Mutating a minibinder against an Algoriphagus tetratricopeptide repeat protein

The surface covered by the binder lay mostly on the N-terminal helices of the target, a tetratricopeptide repeat protein from Algoriphagus. It was a patch of aromatic and aliphatic side chains with a polar rim rich in glutamate. The 75-residue minibinder rested its first two helices across it.

Target sequence: MSNLNRLRALHEFCETEPDNPFNWYALALEYQEHDPEKTSELFNKLLLEHPDYLPTYYPAAHFFSDQDDIEKALDIFEKGISLAKIQGETKTLNELSSALEMLKFENDLD

Starting binder: MSPEEEEEAESLRRFIIRLYERMKDRMTISDLRNLIRIFKVFLSELDPDVPPDFRYEIRSILRSLEEELERKEAQ

Folding the sequences together gives this model.
Amino acid sequence: MSNLNRLRALHEFCETEPDNPFNWYALALEYQEHDPEKTSELFNKLLLEHPDYLPTYYPAAHFFSDQDDIEKALDIFEKGISLAKIQGETKTLNELSSALEMLKFENDLD
Amino acid sequence: MSPEEEEEAESLRRFIIRLYERMKDRMTISDLRNLIRIFKVFLSELDPDVPPDFRYEIRSILRSLEEELERKEAQ
């Protein structure tokens, strides 16, 4: 099995069920090691069109931090924290909060 | 197994870990169905020359997901 076969299958899922954020999320993760521009596009799509899909926030914020877009990473962490509170997802809230504080420390922010 | 087949298997393993690790404590019925669907497709397209241990590992994960789905649907 090749990366191209996996990408083909994931693209098919996204085309068949375009309103399912899980499919776009899986596609973004598959592109992450190979195509940062496509990964950025997919995470931005998820954040815009599926802002209530909590799984997006942790990997998206880390991705943009790795791309040196610190302002965007901070914004994504903060929005994910707010959403985790609304959804009552305590483990996710703690993970996002810890990651946000580490990013602030690494960049000498408050 | 060729070096290319080893890299393909390892790439798939990394993808599975990233996908599963973020969701395992927060999986809805919909997420479980989506994961099961994806794993079944990837398993069916897996190169027959990939080591049997890796194929068995994927089947084991799939079985665990199916059991979790059955538990959630029974509630």

Every structure and binding effect here was predicted by computer, and none was measured at the bench. Each mutant was made from the current lead, initially the starting binder, and its mutations were kept only if it ranked better. Mutations always refer to the binder.

The first mutant, Asn34Phe with Leu35Tyr, ranked far worse. Both original residues sat in helix 2 against target Phe22, and the asparagine also hydrogen bonded to target Asn20. The mutant could not be placed reliably on the target. Two larger rings may have crowded the interface, but their effects could not be separated.

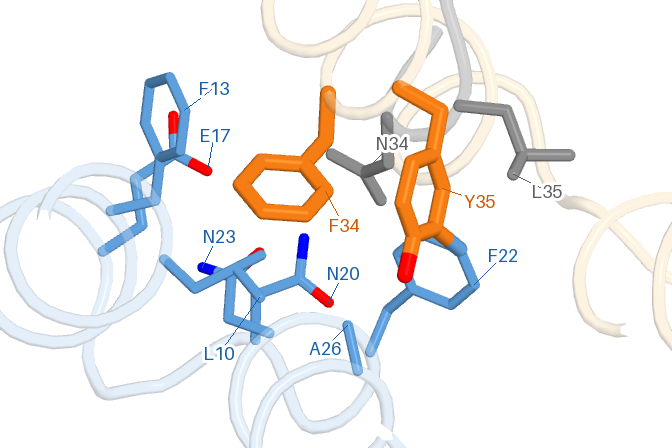
Asn34Phe and Leu35Tyr near target Asn20 and Phe22, with old side chains gray, new ones orange and target residues blue. The close-ups each come from a single predicted structure, whose polar contacts are dashed; the text follows the consensus of the predictions, so the two can differ.

Glu8Ser, in helix 1, ranked about the same. Contact with target Ser2 gave way to a hydrogen bond with the backbone of target Met1, apparently an even trade at the edge of the site.

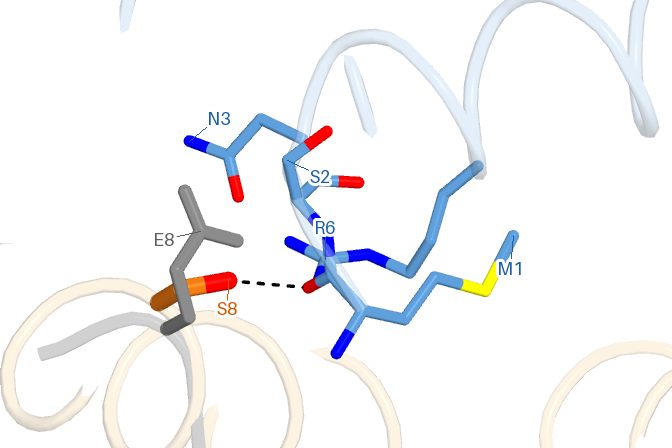
Glu8Ser beside target Met1 and Ser2.

Ser11Tyr was expected to reduce affinity. The helix 1 serine had hydrogen bonded to target Arg6, whereas tyrosine lay against target Arg6 and Glu33 and bonded to the backbone of target Glu30. Binder Arg14 and Arg18 lost their packing against target Glu33, and binder Phe15 left target Ala26, suggesting that the ring displaced useful neighbors.

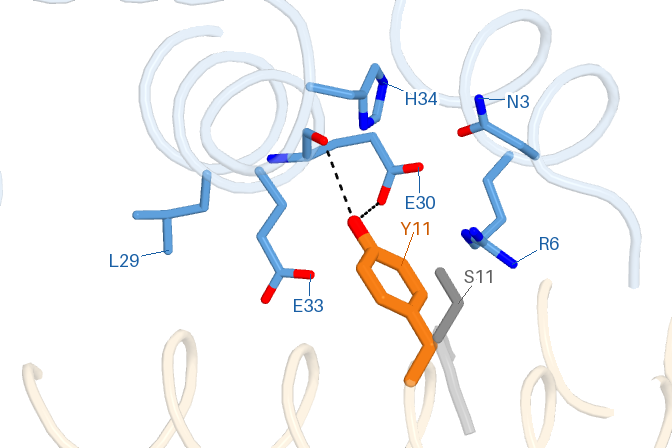
Ser11Tyr with target Arg6, Glu30 and Glu33.

The Asn34Arg mutant was predicted to bind worse. Arginine still touched target Asn20 and Phe22, but exchanged the hydrogen bond to the former for a salt bridge with target Glu17. Meanwhile, binder Arg37 lost its own bridge to that glutamate and its hydrogen bond to target Asn23. The two arginines probably competed for one partner.

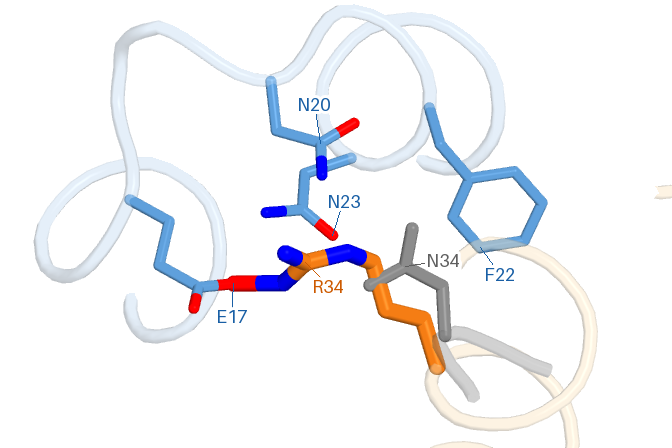
Asn34Arg among target Glu17, Asn20, Phe22 and Asn23.

Ile38Leu was expected to enhance affinity, and this mutant became the current lead. Both isomers reached from helix 2 to target Leu10, Phe13 and Phe22, so the contacts did not explain the gain. Leucine branches farther from the backbone and generally favors helices, either of which may have helped.

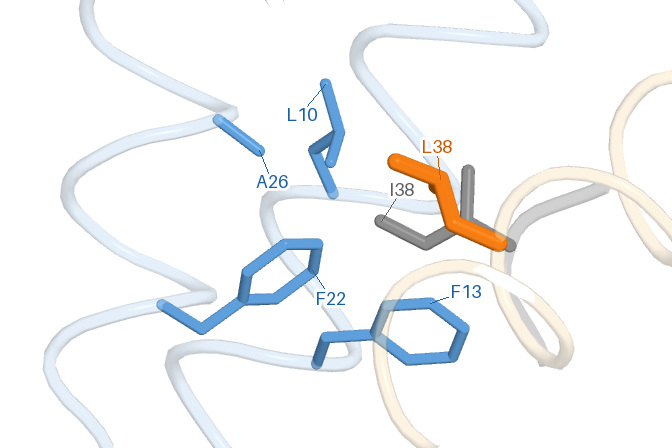
Ile38Leu facing target Leu10, Phe13 and Phe22.

At the same position, Leu38Phe ranked worse. Phenylalanine still met target Leu10 and Phe13 but lost target Phe22. A large, flat ring may have fitted this hydrophobic patch less well than a branched aliphatic chain.

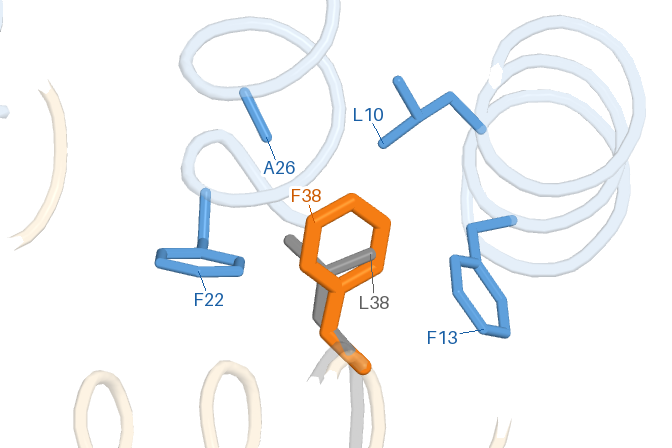
Leu38Phe with target Leu10, Phe13 and Phe22.

Glu45Asp, farther along helix 2, left predicted affinity essentially unchanged. Glutamate had only grazed target Asn5, while the shorter aspartate kept the charge and rested against target Met1.

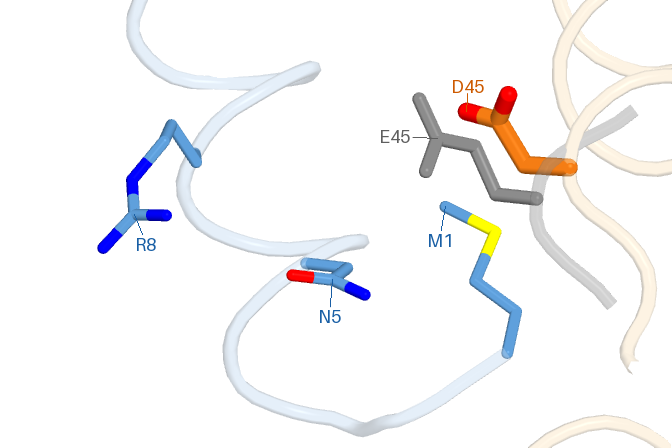
Glu45Asp near target Met1, Asn5 and Arg8.

With Leu12Trp, the design was predicted to bind about as well as before. Either side chain leaned from helix 1 onto target Arg6. New contacts appeared elsewhere, including binder Phe15 with that arginine, but the extra bulk brought no net benefit.

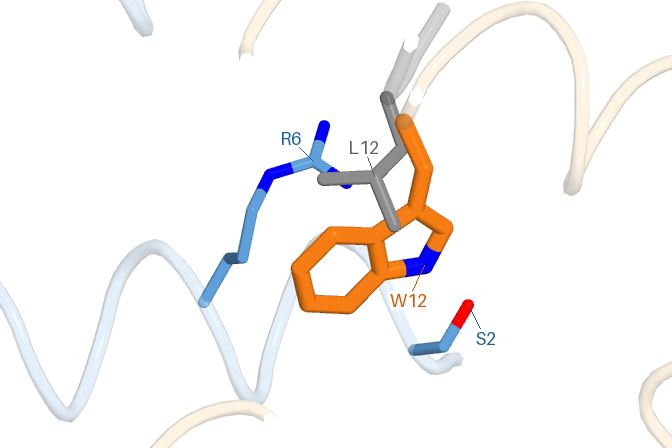
Leu12Trp beside target Ser2 and Arg6.

Arg26Gln, in the loop after helix 1, ranked level with the current lead. Arginine had hydrogen bonded to target Thr92 and formed a salt bridge with target Glu95, whereas glutamine only brushed the surface. Such polar pairs compete with water, which may explain why losing them cost so little.

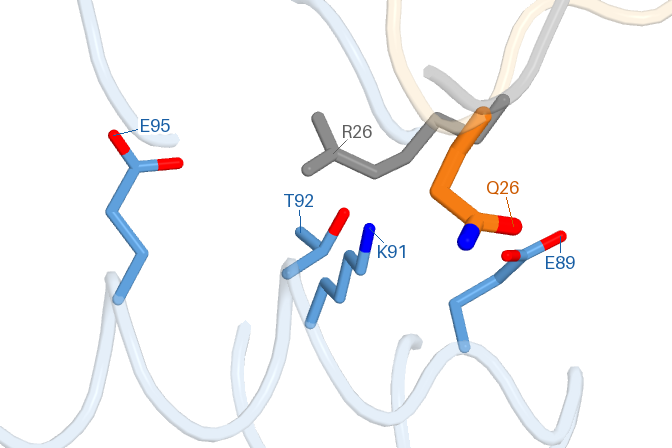
Arg26Gln near target Glu89, Thr92 and Glu95.

The charge reversal Arg14Glu was expected to have little effect on affinity. It removed a salt bridge from helix 1 to target Glu33, and the glutamate found no lasting partner. That bridge seemed dispensable, although new packing elsewhere, such as binder Val41 against target Phe13, may have compensated.

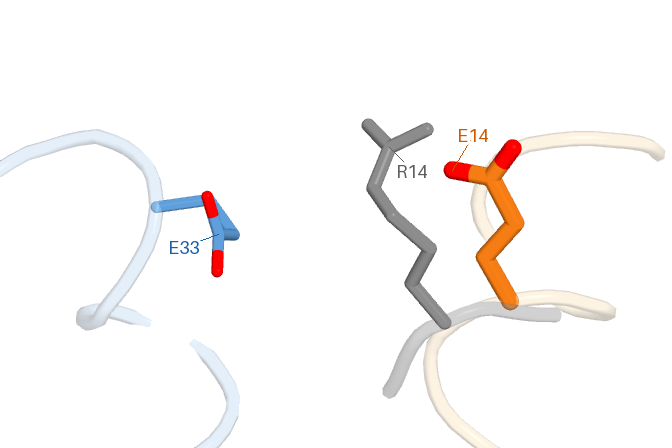
Arg14Glu and target Glu33.

Leu38Val ranked about the same as the current lead. Valine kept target Phe13 and Phe22 but no longer reached target Leu10. Binder Phe42 picked up that leucine and binder Val41 met target Phe13, so neighbors perhaps covered for the smaller side chain. Since valine branches like isoleucine, branching alone seemed unlikely to explain leucine's earlier advantage.

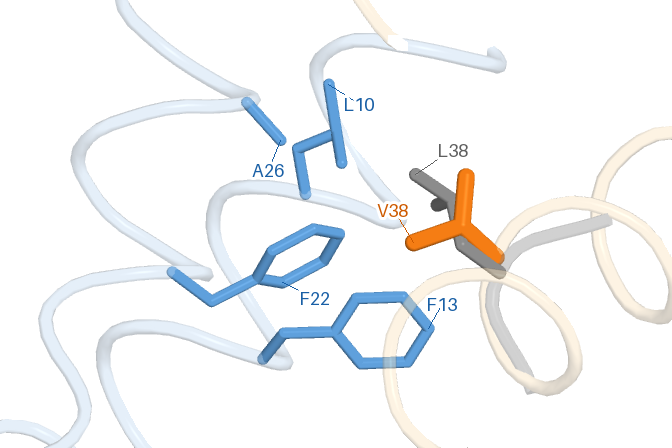
Leu38Val facing target Leu10, Phe13 and Phe22.

The loop mutation Asp25Ala made no real difference to predicted binding. It deleted a salt bridge with target Lys91, and binder Arg26 switched from target Thr92 and Glu95 to target Glu89. The loop's polar pairings again looked interchangeable.

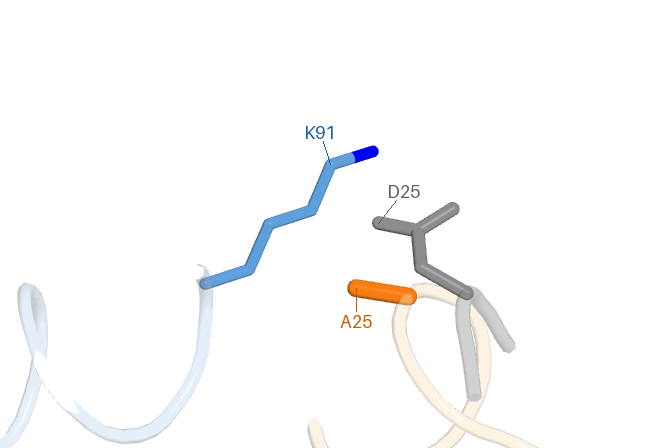
Asp25Ala and target Lys91.

The mutant combining Phe15Tyr and Glu45Asp was expected to be a stronger binder, and both mutations joined Leu38 in the current lead. In helix 1, tyrosine preserved the ring's contacts with target Leu29 and Glu30, added target Arg6, and hydrogen bonded to the backbone of target Ala26, which phenylalanine had simply touched. The aspartate, like the glutamate, hardly reached target Asn5. Because Glu45Asp alone had been neutral, the tyrosine and its added hydroxyl were the likelier source of the gain.

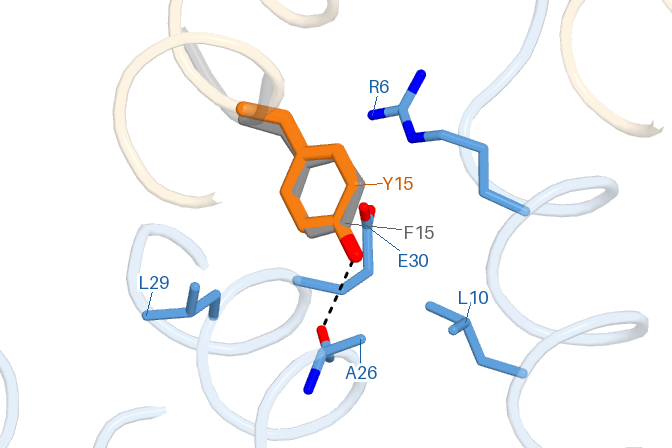
Phe15Tyr among target Arg6, Ala26, Leu29 and Glu30.

Asp31Lys was predicted to bind much worse. The helix 2 aspartate had hydrogen bonded to target Tyr53, and no trustworthy binding arrangement emerged with lysine. A long, positive side chain cannot accept a hydrogen bond from the tyrosine hydroxyl, which may have been part of the trouble.

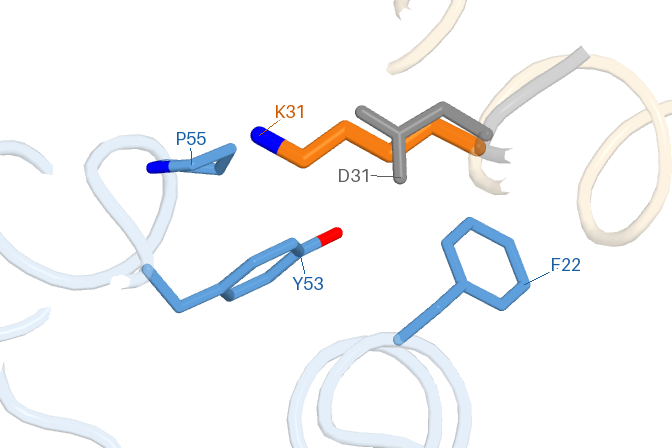
Asp31Lys laid onto the earlier design's pose, near target Phe22, Tyr53 and Pro55.

Together, Arg18Lys and Arg71Lys ranked worse. Binder Lys18, in helix 1, kept the hydrogen bond to the backbone of target Leu29 and the salt bridge with target Glu33, but lost arginine's packing against that glutamate. Binder position 71, in helix 3, had no regular contact with the target in either form. The lost packing may have mattered, though neither mutation was tested alone.

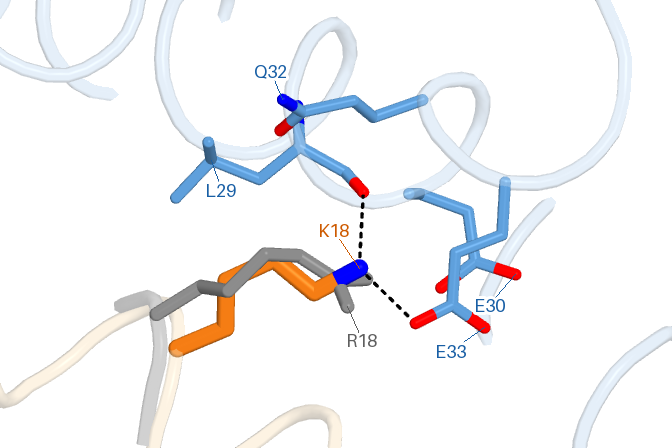
Arg18Lys near target Leu29 and Glu33.

Asn34Phe on its own was expected to give a far weaker binder. With the asparagine's hydrogen bond to target Asn20 gone, the complex again could not be modelled with confidence. Phenylalanine was thus damaging even without Leu35Tyr. Taken with Asn34Arg, this suggested that the space beside target Phe22 suited a compact polar residue.

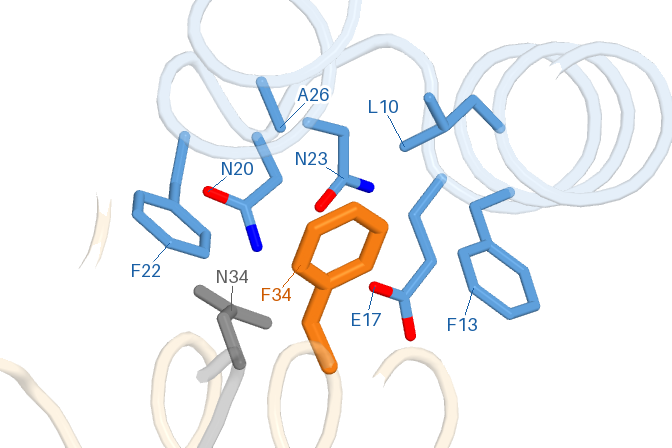
Asn34Phe among target Glu17, Asn20, Phe22 and Asn23.

Leu35Met was predicted to bind better and was carried forward. Like leucine, methionine lay against target Phe22, where its flexible, sulfur-containing chain may have followed the ring more closely. Helix 2 also gained packing, with binder Asp31 against target Tyr53 and binder Leu38 and Val41 against target Phe13.

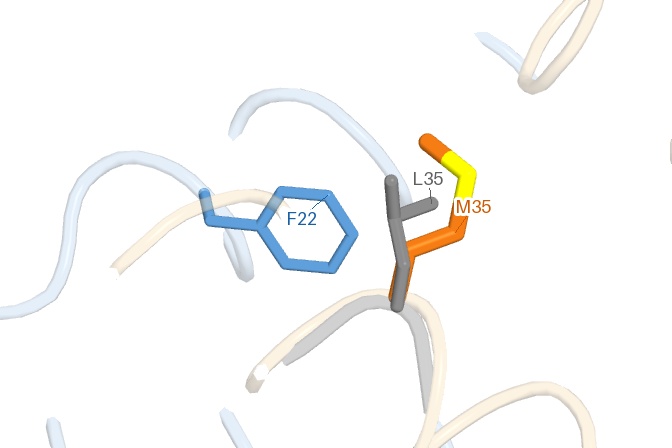
Leu35Met beside target Phe22.

Pairing Arg18Lys with Arg37Lys was expected to enhance affinity, and both entered the current lead. Binder Lys18 left target Leu29 and Glu33 to hydrogen bond with target Gln32. In helix 2, binder Lys37 retained contact with target Phe13 and the salt bridge to target Glu17, but gave up the bond to target Asn23. New hydrogen bonds linked binder Ser30 to target Asn20 and binder Asn34 to target Glu17. This rearranged polar network may have helped, but neither lysine could be credited alone, and Arg18Lys had earlier been part of a mutant that ranked worse.

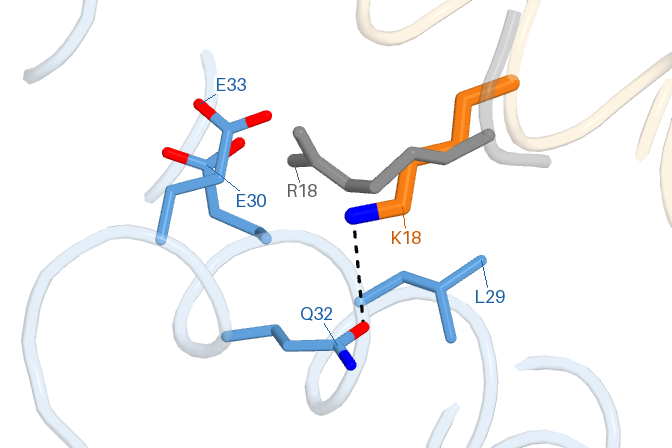
Arg18Lys with target Leu29, Gln32 and Glu33.

The mutant with Leu12Phe and Asp31Ile was expected to be a weaker binder. Phenylalanine settled against target Met1 and Arg6, which leucine had by then only skimmed, while isoleucine lost the aspartate's hydrogen bond and close packing with target Tyr53. Given the earlier results for Leu12Trp and Asp31Lys, removing the aspartate was the more plausible cause, though this pair could not prove it.

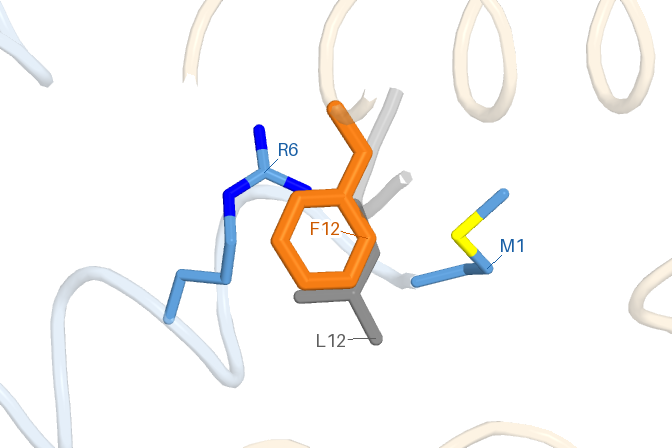
Leu12Phe beside target Met1 and Arg6.

The best design overall carried Phe15Tyr, Arg18Lys, Leu35Met, Arg37Lys, Ile38Leu and Glu45Asp. It ranked far better than the starting binder, and its interface was predicted with confidence.

Final binder: MSPEEEEEAESLRRYIIKLYERMKDRMTISDLRNMIKLFKVFLSDLDPDVPPDFRYEIRSILRSLEEELERKEAQ

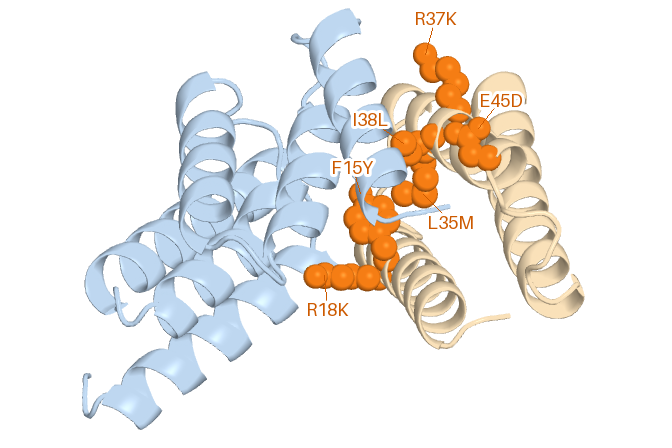
The whole final complex, with the target pale blue, the binder pale orange and side chains that differ from the start as orange spheres.

The predictions favored a binder that covered target Leu10, Phe13 and Phe22 with nonaromatic hydrophobic side chains in the middle of helix 2: methionine at binder position 35, and leucine or the comparable valine at 38. Around these they favored short polar residues, with binder Asp31 bonding to target Tyr53 and binder Asn34 beside target Glu17 and Asn23. On helix 1, the preferred residue at 15 was tyrosine, which could both pack and bond to the target backbone. Lysines at binder positions 18 and 37 were favored as a pair. Binder Leu19 and Met23 also covered target Phe22 and Tyr25, but were never varied.

The changes to avoid, by these predictions, were large rings at binder positions 11, 34 and 38, arginine at 34, and loss of the aspartate at 31. The single mutations at binder positions 8, 12, 14, 25, 26 and 45 mattered little, so a close fit on the hydrophobic patch and its adjoining hydrogen bonds appeared more valuable than the outlying salt bridges.